# A minibinder against a Flavobacteriaceae TonB C-terminal domain-containing protein

The starting design is a 66-residue minibinder that rests its first and third helices against a TonB C-terminal domain-containing protein from unclassified Flavobacteriaceae.

Target sequence: MTCFFSCKYFTKQKIDTTRLDSISFTSVDKYPSFKVCDSVFEKNEKRDCFRMTIHREITRSLATYEIKVKKEIDEVIQVVITINSDKNIVLTSIEASQDIYREIPDIEIIIKKAIADLPEVFPAIKKSIPVTSEYMLPIRIKLKNQTPK

Starting design: MFSEDLLSIAQLMALYRKLKEYPSSEAKEVIKDFFRSIGLDVGDIEEAAEEMYLFFKDVFPDEEEQ

The predicted pose of the binder on its target:
Amino acid sequence: MTCFFSCKYFTKQKIDTTRLDSISFTSVDKYPSFKVCDSVFEKNEKRDCFRMTIHREITRSLATYEIKVKKEIDEVIQVVITINSDKNIVLTSIEASQDIYREIPDIEIIIKKAIADLPEVFPAIKKSIPVTSEYMLPIRIKLKNQTPK
Amino acid sequence: MFSEDLLSIAQLMALYRKLKEYPSSEAKEVIKDFFRSIGLDVGDIEEAAEEMYLFFKDVFPDEEEQ
């Protein structure tokens, strides 16, 4: 079978199978999406819709927690998620400063819960087949100082 | 509350498309005009526009202007 050329526009992807080493940098026919983006048909706008949706859902989930910190936190952390071909979304890694981990020791649990609360995701599609993909998500952690009175 | 929580995804998309037509130096003014056009009461409009600008920079870091 002929295969396609590598994609010039980079989206980091991993296929989590024992038979496939990786489908690195190969473009997909459809990016991952949420139902709210169904009315968006242009490929780049659909990706933008996905990015906005997942950021807002995670920040909204974080806002429901009353996380008390001694000092203001306003940092962008790098969250890597895996969007499996079976629609599962799992946390792969978090890259954050030591200050984040010290002030919010439950940060990993909190992020996992935010991911679990996401609406149903439709995975990426390549050659009419759902594929597992990896997405790097810059998430702003912005928590206000809770000064004792 | 952050200003992006007050908008629908469709409104965020529309604002982002408009922002791409202007240099970054005009971005906050475009955002303020958008808030006015939909009648959104954001309180301190300059602070809300700054927060919205940072939201788009956080979501789309690869779209930096020179």

Binder residues Ile9, Met13, Tyr16, Phe56, Val59 and Phe60 gather around Met52, on a helix of the target. On either side, binder Arg17 forms a salt bridge with target Glu45, and binder Asp58 forms one with target Arg140.

All structures and binding effects described here are computed predictions, not measurements. Each trial makes mutations in the binder and is compared with the parent, the best design up to that point.

## Trial 1: Arg17Tyr, Glu51Asn, Asp58Glu

Arg17 and Asp58 hold the salt bridges to target Glu45 and Arg140, while Glu51 grazes target Lys142. The short version for this trio: much worse predicted binding. No reliable pose emerges. Tyrosine cannot replace arginine's positive charge, a plausible cost, although any of the three mutations could contribute.

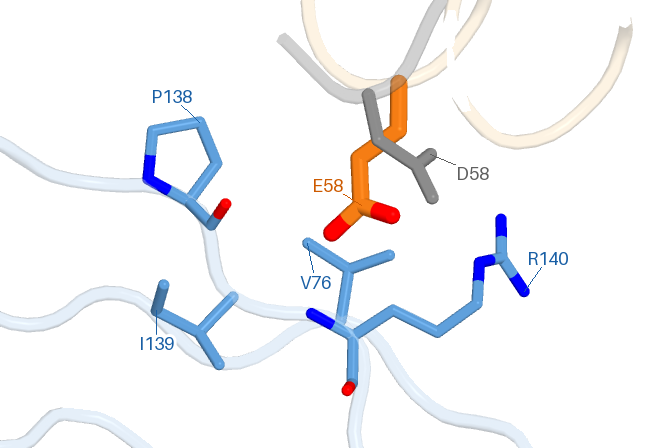
Asp58Glu near target Val76, Pro138 and Arg140, with the old side chain gray, the new one orange and target residues blue. Dashes in these pictures mark polar contacts in a single prediction; the text counts only contacts that most of the models share.

## Trial 2: Leu12Phe

Leu12, in the first helix, makes only glancing contact with target Met52. With Leu12Phe applied, binding is predicted to be much reduced. The variant cannot be placed with confidence. So light a contact hardly explains this, but a rigid aromatic ring may not fit where leucine does.

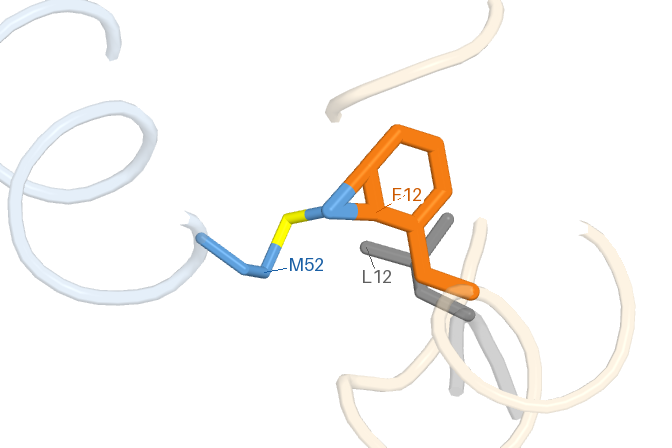
Leu12Phe beside target Met52.

## Trial 3: Phe2His, Val59Gly, Phe60Leu

Phe2 lies against target Lys142. Val59 covers target Arg51, Met52 and His55, and Phe60 covers Asp48, Arg51 and Met52. Following these mutations, predicted binding falls sharply. The pose becomes uncertain. Glycine and leucine both take hydrophobic bulk away from the Met52 patch, and glycine may also loosen the third helix, but these effects cannot be separated.

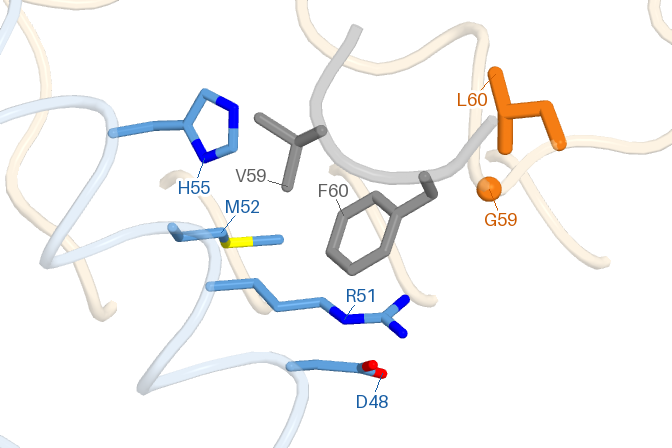
Val59Gly and Phe60Leu with target Asp48, Arg51, Met52 and His55.

## Trial 4: Asp62Gln

Asp62 sits in the C-terminal tail and has no lasting contact with the target. Variant Asp62Gln behaves in the model as a binder about equivalent to the parent. Glutamine makes no steady contact either, which probably explains why removing the charge matters so little. The mutation is not kept.

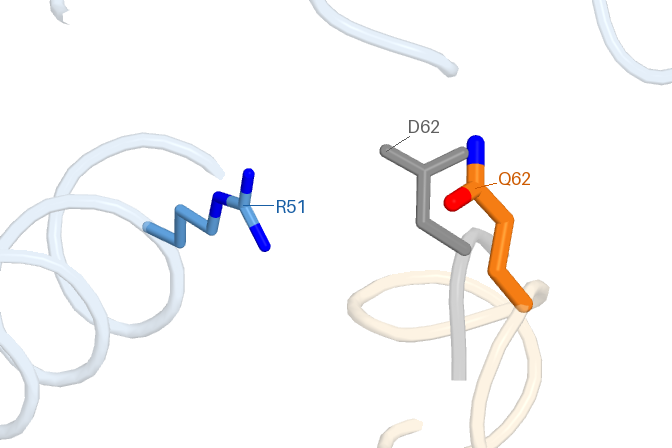
Asp62Gln with target Arg51.

## Trial 5: Phe55Trp

Phe55, in the third helix, leans on target His55. The predicted affinity of the Phe55Trp variant, set against the parent, comes out ahead. Tryptophan now packs against target Met52, and its larger ring probably covers more of that hydrophobic side chain. This variant becomes the parent.

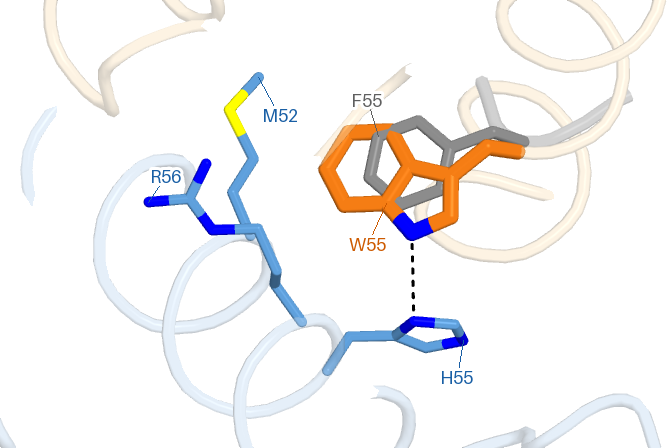
Phe55Trp among target Met52, His55 and Arg56.

## Trial 6: Met13Arg, Phe56Leu, Val59Tyr

Met13 nestles among target Glu45, Asp48, Cys49 and Met52, and Phe56 also touches Met52. Val59 contacts target Arg51, Met52 and His55, with a backbone hydrogen bond to Arg51. The short version for these three: binding is predicted to be far weaker. No dependable pose is found. Adding a charge, shrinking one side chain and enlarging another probably disrupts the close fit around Met52.

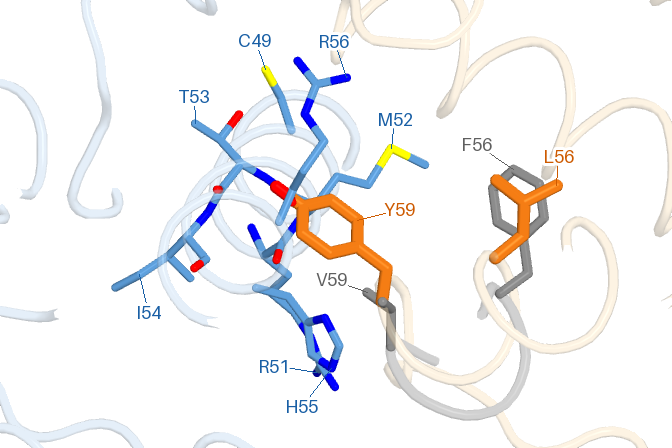
Val59Tyr and Phe56Leu facing target Arg51, Met52 and His55.

## Trial 7: Arg17Glu

Arg17 lies along target Glu45 and pairs with its charge. With Arg17Glu applied, binding is expected to drop steeply. The model no longer settles on a pose. The likely cause is that an attraction has become a repulsion, with target Asp48 adding more negative charge nearby.

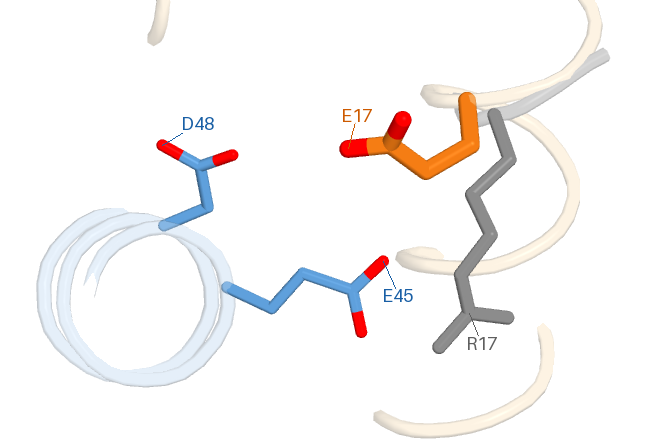
Arg17Glu opposite target Glu45 and Asp48.

## Trial 8: Glu4Arg, Leu7Asp, Asp58His

Glu4 and Leu7, in the N-terminal loop, both make backbone hydrogen bonds to target Arg56, and Asp58 pairs with target Arg140. Following these mutations, computed binding is greatly reduced. The binder's placement is unreliable. Arg4 may be repelled by target Arg56, and Asp7 gives up a hydrophobic side chain, but no single cause is established.

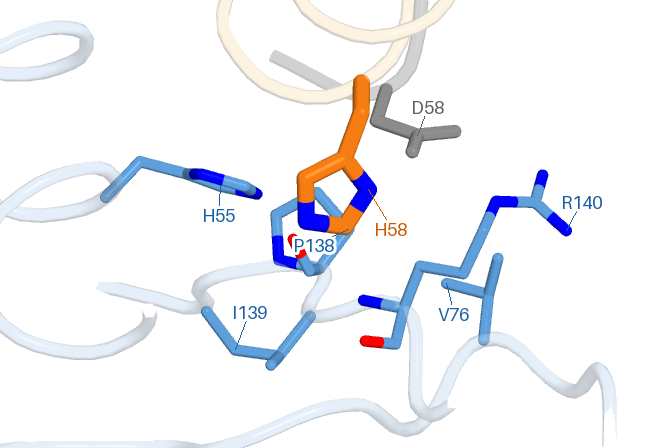
Asp58His near target His55, Val76, Pro138 and Arg140.

## Trial 9: Met13Tyr

Met13 fills the space bounded by target Glu45, Asp48, Cys49 and Met52. Variant Met13Tyr is modelled as a severely compromised binder. It has no trustworthy pose. The site seems to suit a slim, flexible, nonpolar side chain, which would also fit the earlier result for the variant containing Arg13.

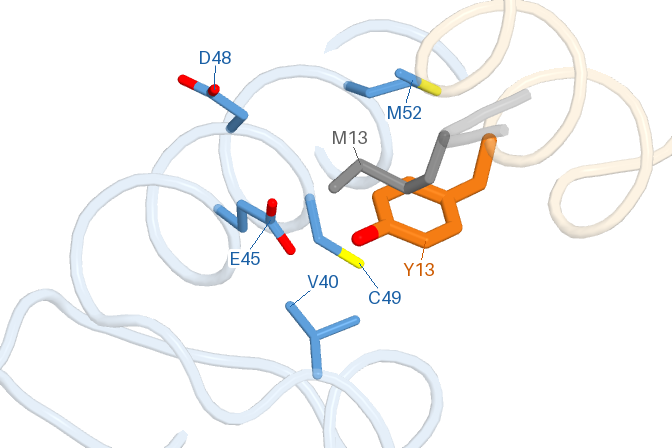
Met13Tyr surrounded by target Val40, Glu45, Asp48, Cys49 and Met52.

## Trial 10: Arg17Asp

The parent's Arg17 still makes its salt bridge to target Glu45. The predicted affinity of the Arg17Asp variant comes out far behind the parent's. Again no convincing pose forms. Acids of both lengths have now fared alike, which suggests that charge is the problem.

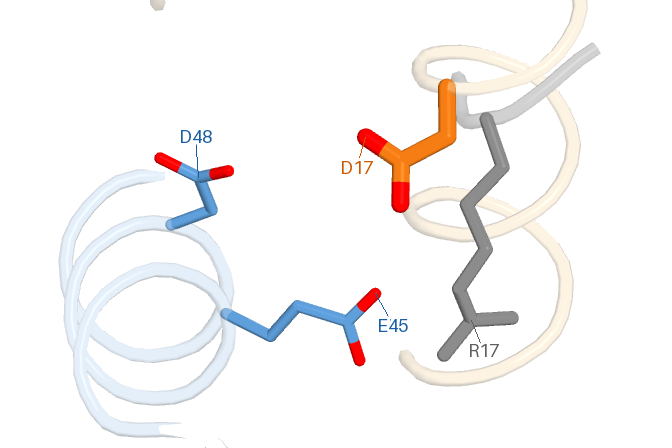
Arg17Asp opposite target Glu45 and Asp48.

## Trial 11: Phe2Tyr, Glu4Pro, Glu65Asp

In this parent, Phe2 rests on target Thr59, the Glu4 backbone hydrogen-bonds to target Arg56, and Glu65 has no regular partner. The short version for this set: better predicted binding. Tyr2 and Pro4 only brush Thr59 and Arg56, and Asp65 stays free, so the contacts do not explain the gain. Proline may stiffen the loop, but its effect is not tested alone. All three mutations are carried forward.

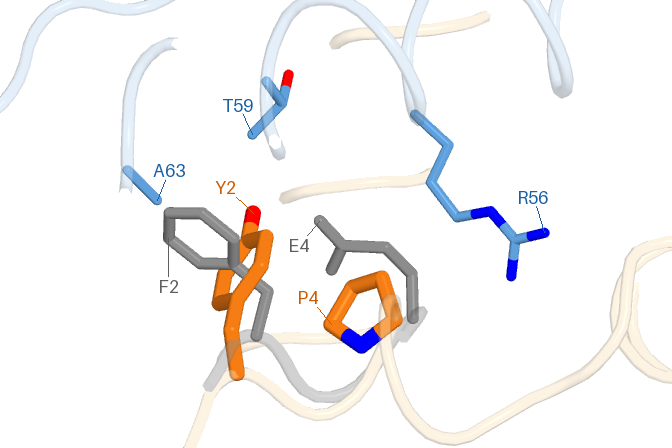
Glu4Pro and Phe2Tyr near target Arg56, Thr59 and Ala63.

## Trial 12: Tyr16Phe

Tyr16, in the first helix, packs against target Met52. With Tyr16Phe applied, binding is expected to be maintained. Phenylalanine keeps that contact and also touches target Asp48, so the ring appears to matter more than the hydroxyl in this parent. Tyr16 stays.

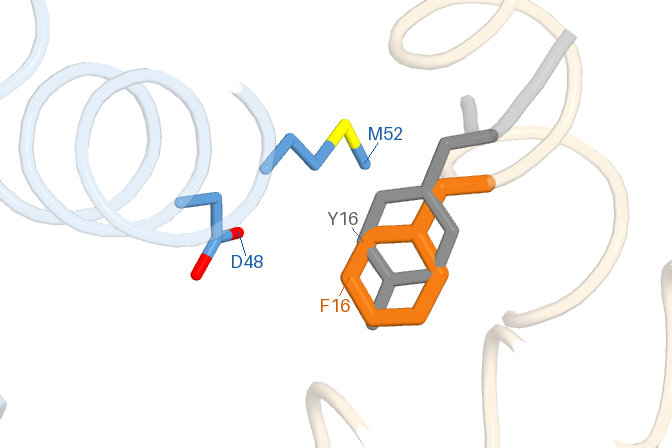
Tyr16Phe beside target Asp48 and Met52.

## Trial 13: Ile9Met, Asp58Leu, Val59Leu

Ile9 touches target Val36 and Thr53, Asp58 pairs with target Arg140, and Val59 lies across target Arg51, Met52 and His55. Following these mutations, predicted binding is enhanced.

Met9 keeps both of isoleucine's contacts and reaches target Cys49 and Met52 as well. Leu58 trades the salt bridge for packing on Val76 and Pro138, in the target's strands. Leu59 retains valine's partners and makes a backbone hydrogen bond to Arg51. Around target Asp48, binder Tyr16 gains packing and a hydrogen bond, while Met13 loses its contact and Lys20 its salt bridge.

Broader hydrophobic contact probably outweighs the lost charge pairs, though the credit cannot be divided. This variant becomes the parent.

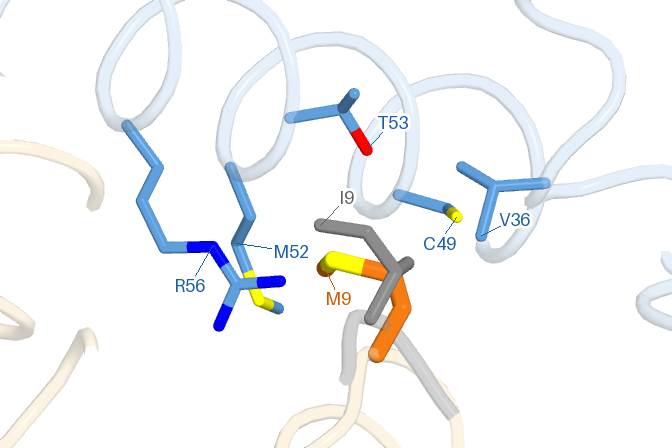
Ile9Met with target Val36, Cys49, Met52, Thr53 and Arg56.

## Trial 14: Ile38Val, Lys57Arg, Glu63Asp

Ile38 is in the second helix, Lys57 in the third and Glu63 in the tail, and none steadily touches the target. This variant behaves in the prediction as a much poorer binder. It adopts a different pose, with the new residues still out of contact. Their contacts offer no explanation, though the mutations may disturb the binder's own structure.

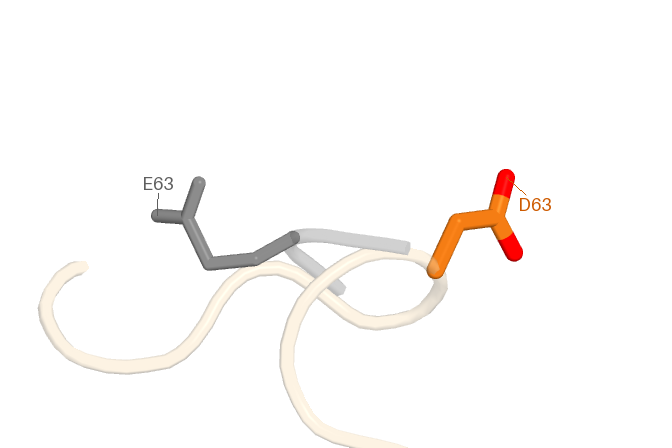
Glu63Asp, with no target residue near enough to be drawn.

## Trial 15: Pro4Asp, Leu7Asp, Leu12Lys

In the current parent, Pro4 and Leu7 make backbone hydrogen bonds to target Arg56, and Leu12 packs against it. The computed affinity of this variant, set against the parent, comes out far behind. The binder shifts to another pose, in which Lys12 pairs with target Glu95, Asp4 sits unfavorably near that same acid, and Asp7 has no steady partner. Charging three nonpolar positions probably undoes the arrangement around Arg56.

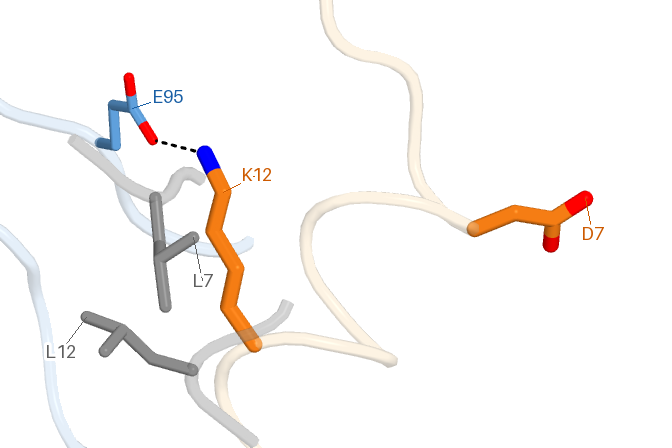
Leu12Lys and Leu7Asp with target Glu95.

## Trial 16: Leu12Met, Phe56Ile, Glu63Gln

Leu12 rests on target Arg56 and Phe56 on target Met52, while Glu63 is free. The short version for this combination: much worse computed binding. Met12 contacts Met52 instead, and neither Ile56 nor Gln63 holds on to the target. Binder Tyr16 loses its hydrogen bond to target Asp48. Binder Pro4 gains contact with target Thr59, and binder Glu51 pairs with target Arg140 and Lys142, but these outlying gains seem unable to offset altered packing at the center.

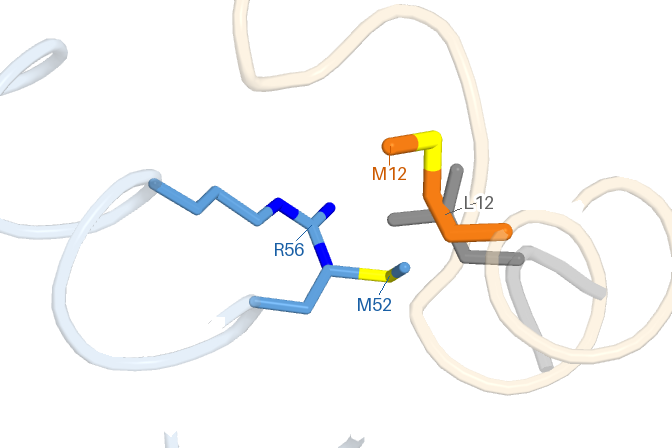
Leu12Met between target Met52 and Arg56.

## Trial 17: Arg17Trp, Phe60Trp, Glu63Arg

Arg17 pairs with target Glu45, Phe60 covers target Asp48, Arg51 and Met52, and Glu63 has no steady partner. With these mutations applied, binding is predicted to be much reduced. Trp17 still touches Glu45 but cannot form a salt bridge, Trp60 keeps phenylalanine's partners, and Arg63 stays free. At target Asp48, binder Met13 regains contact and Tyr16 loses its hydrogen bond. The missing salt bridge is the likeliest cause, in line with every other replacement of Arg17, although it is not isolated here.

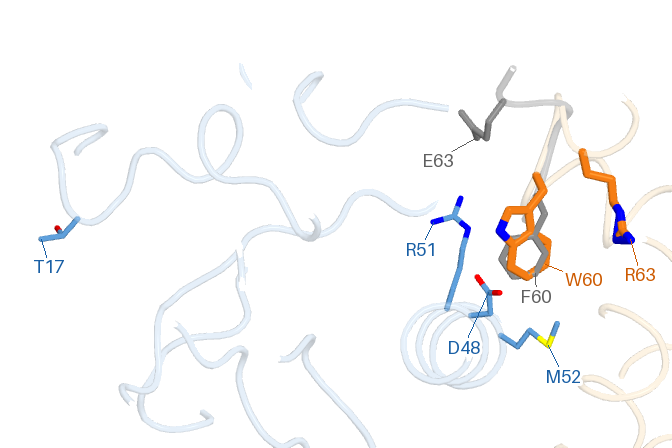
Phe60Trp and Glu63Arg with target Thr17, Asp48, Arg51 and Met52.

## The final design

The best design is the variant from trial 13, which carries Phe2Tyr, Glu4Pro, Ile9Met, Phe55Trp, Asp58Leu, Val59Leu and Glu65Asp. It is predicted to bind far better than the starting design, and its interface is modelled with confidence.

Final design: MYSPDLLSMAQLMALYRKLKEYPSSEAKEVIKDFFRSIGLDVGDIEEAAEEMYLWFKLLFPDEEDQ

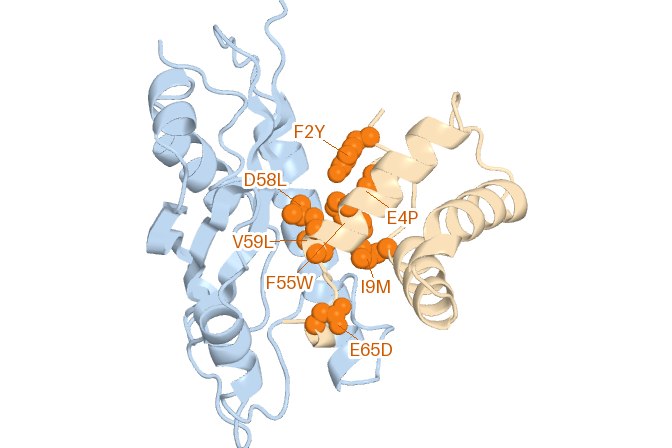
The final complex, with the target pale blue, the binder pale orange and side chains that differ from the start as orange spheres.

## What this target wants from a binder

The predictions favor a close hydrophobic fit around target Met52. The binder supplies it with flexible methionines at positions 9 and 13, aromatic rings at 16, 56 and 60, leucine at 59, and tryptophan at 55, which in the final design also hydrogen-bonds to target His55. Trp55 is the only mutation predicted to help by itself.

At the edges, the predictions favor arginine at binder position 17, facing target Glu45. Leucine at 58 can cover target Val76 and Pro138, so the salt bridge to Arg140 appears dispensable. Target Arg56 is held by the backbone of binder Pro4 and Leu7 and by packing from Leu12 and Asp5, which also pairs with target Arg60.

The clearest things to avoid are acids at position 17 and the aromatic replacements Leu12Phe and Met13Tyr. Smaller side chains at 56, 59 or 60 and new charges at 4, 7, 12 or 13 also look unfavorable, although they are tested only in combination.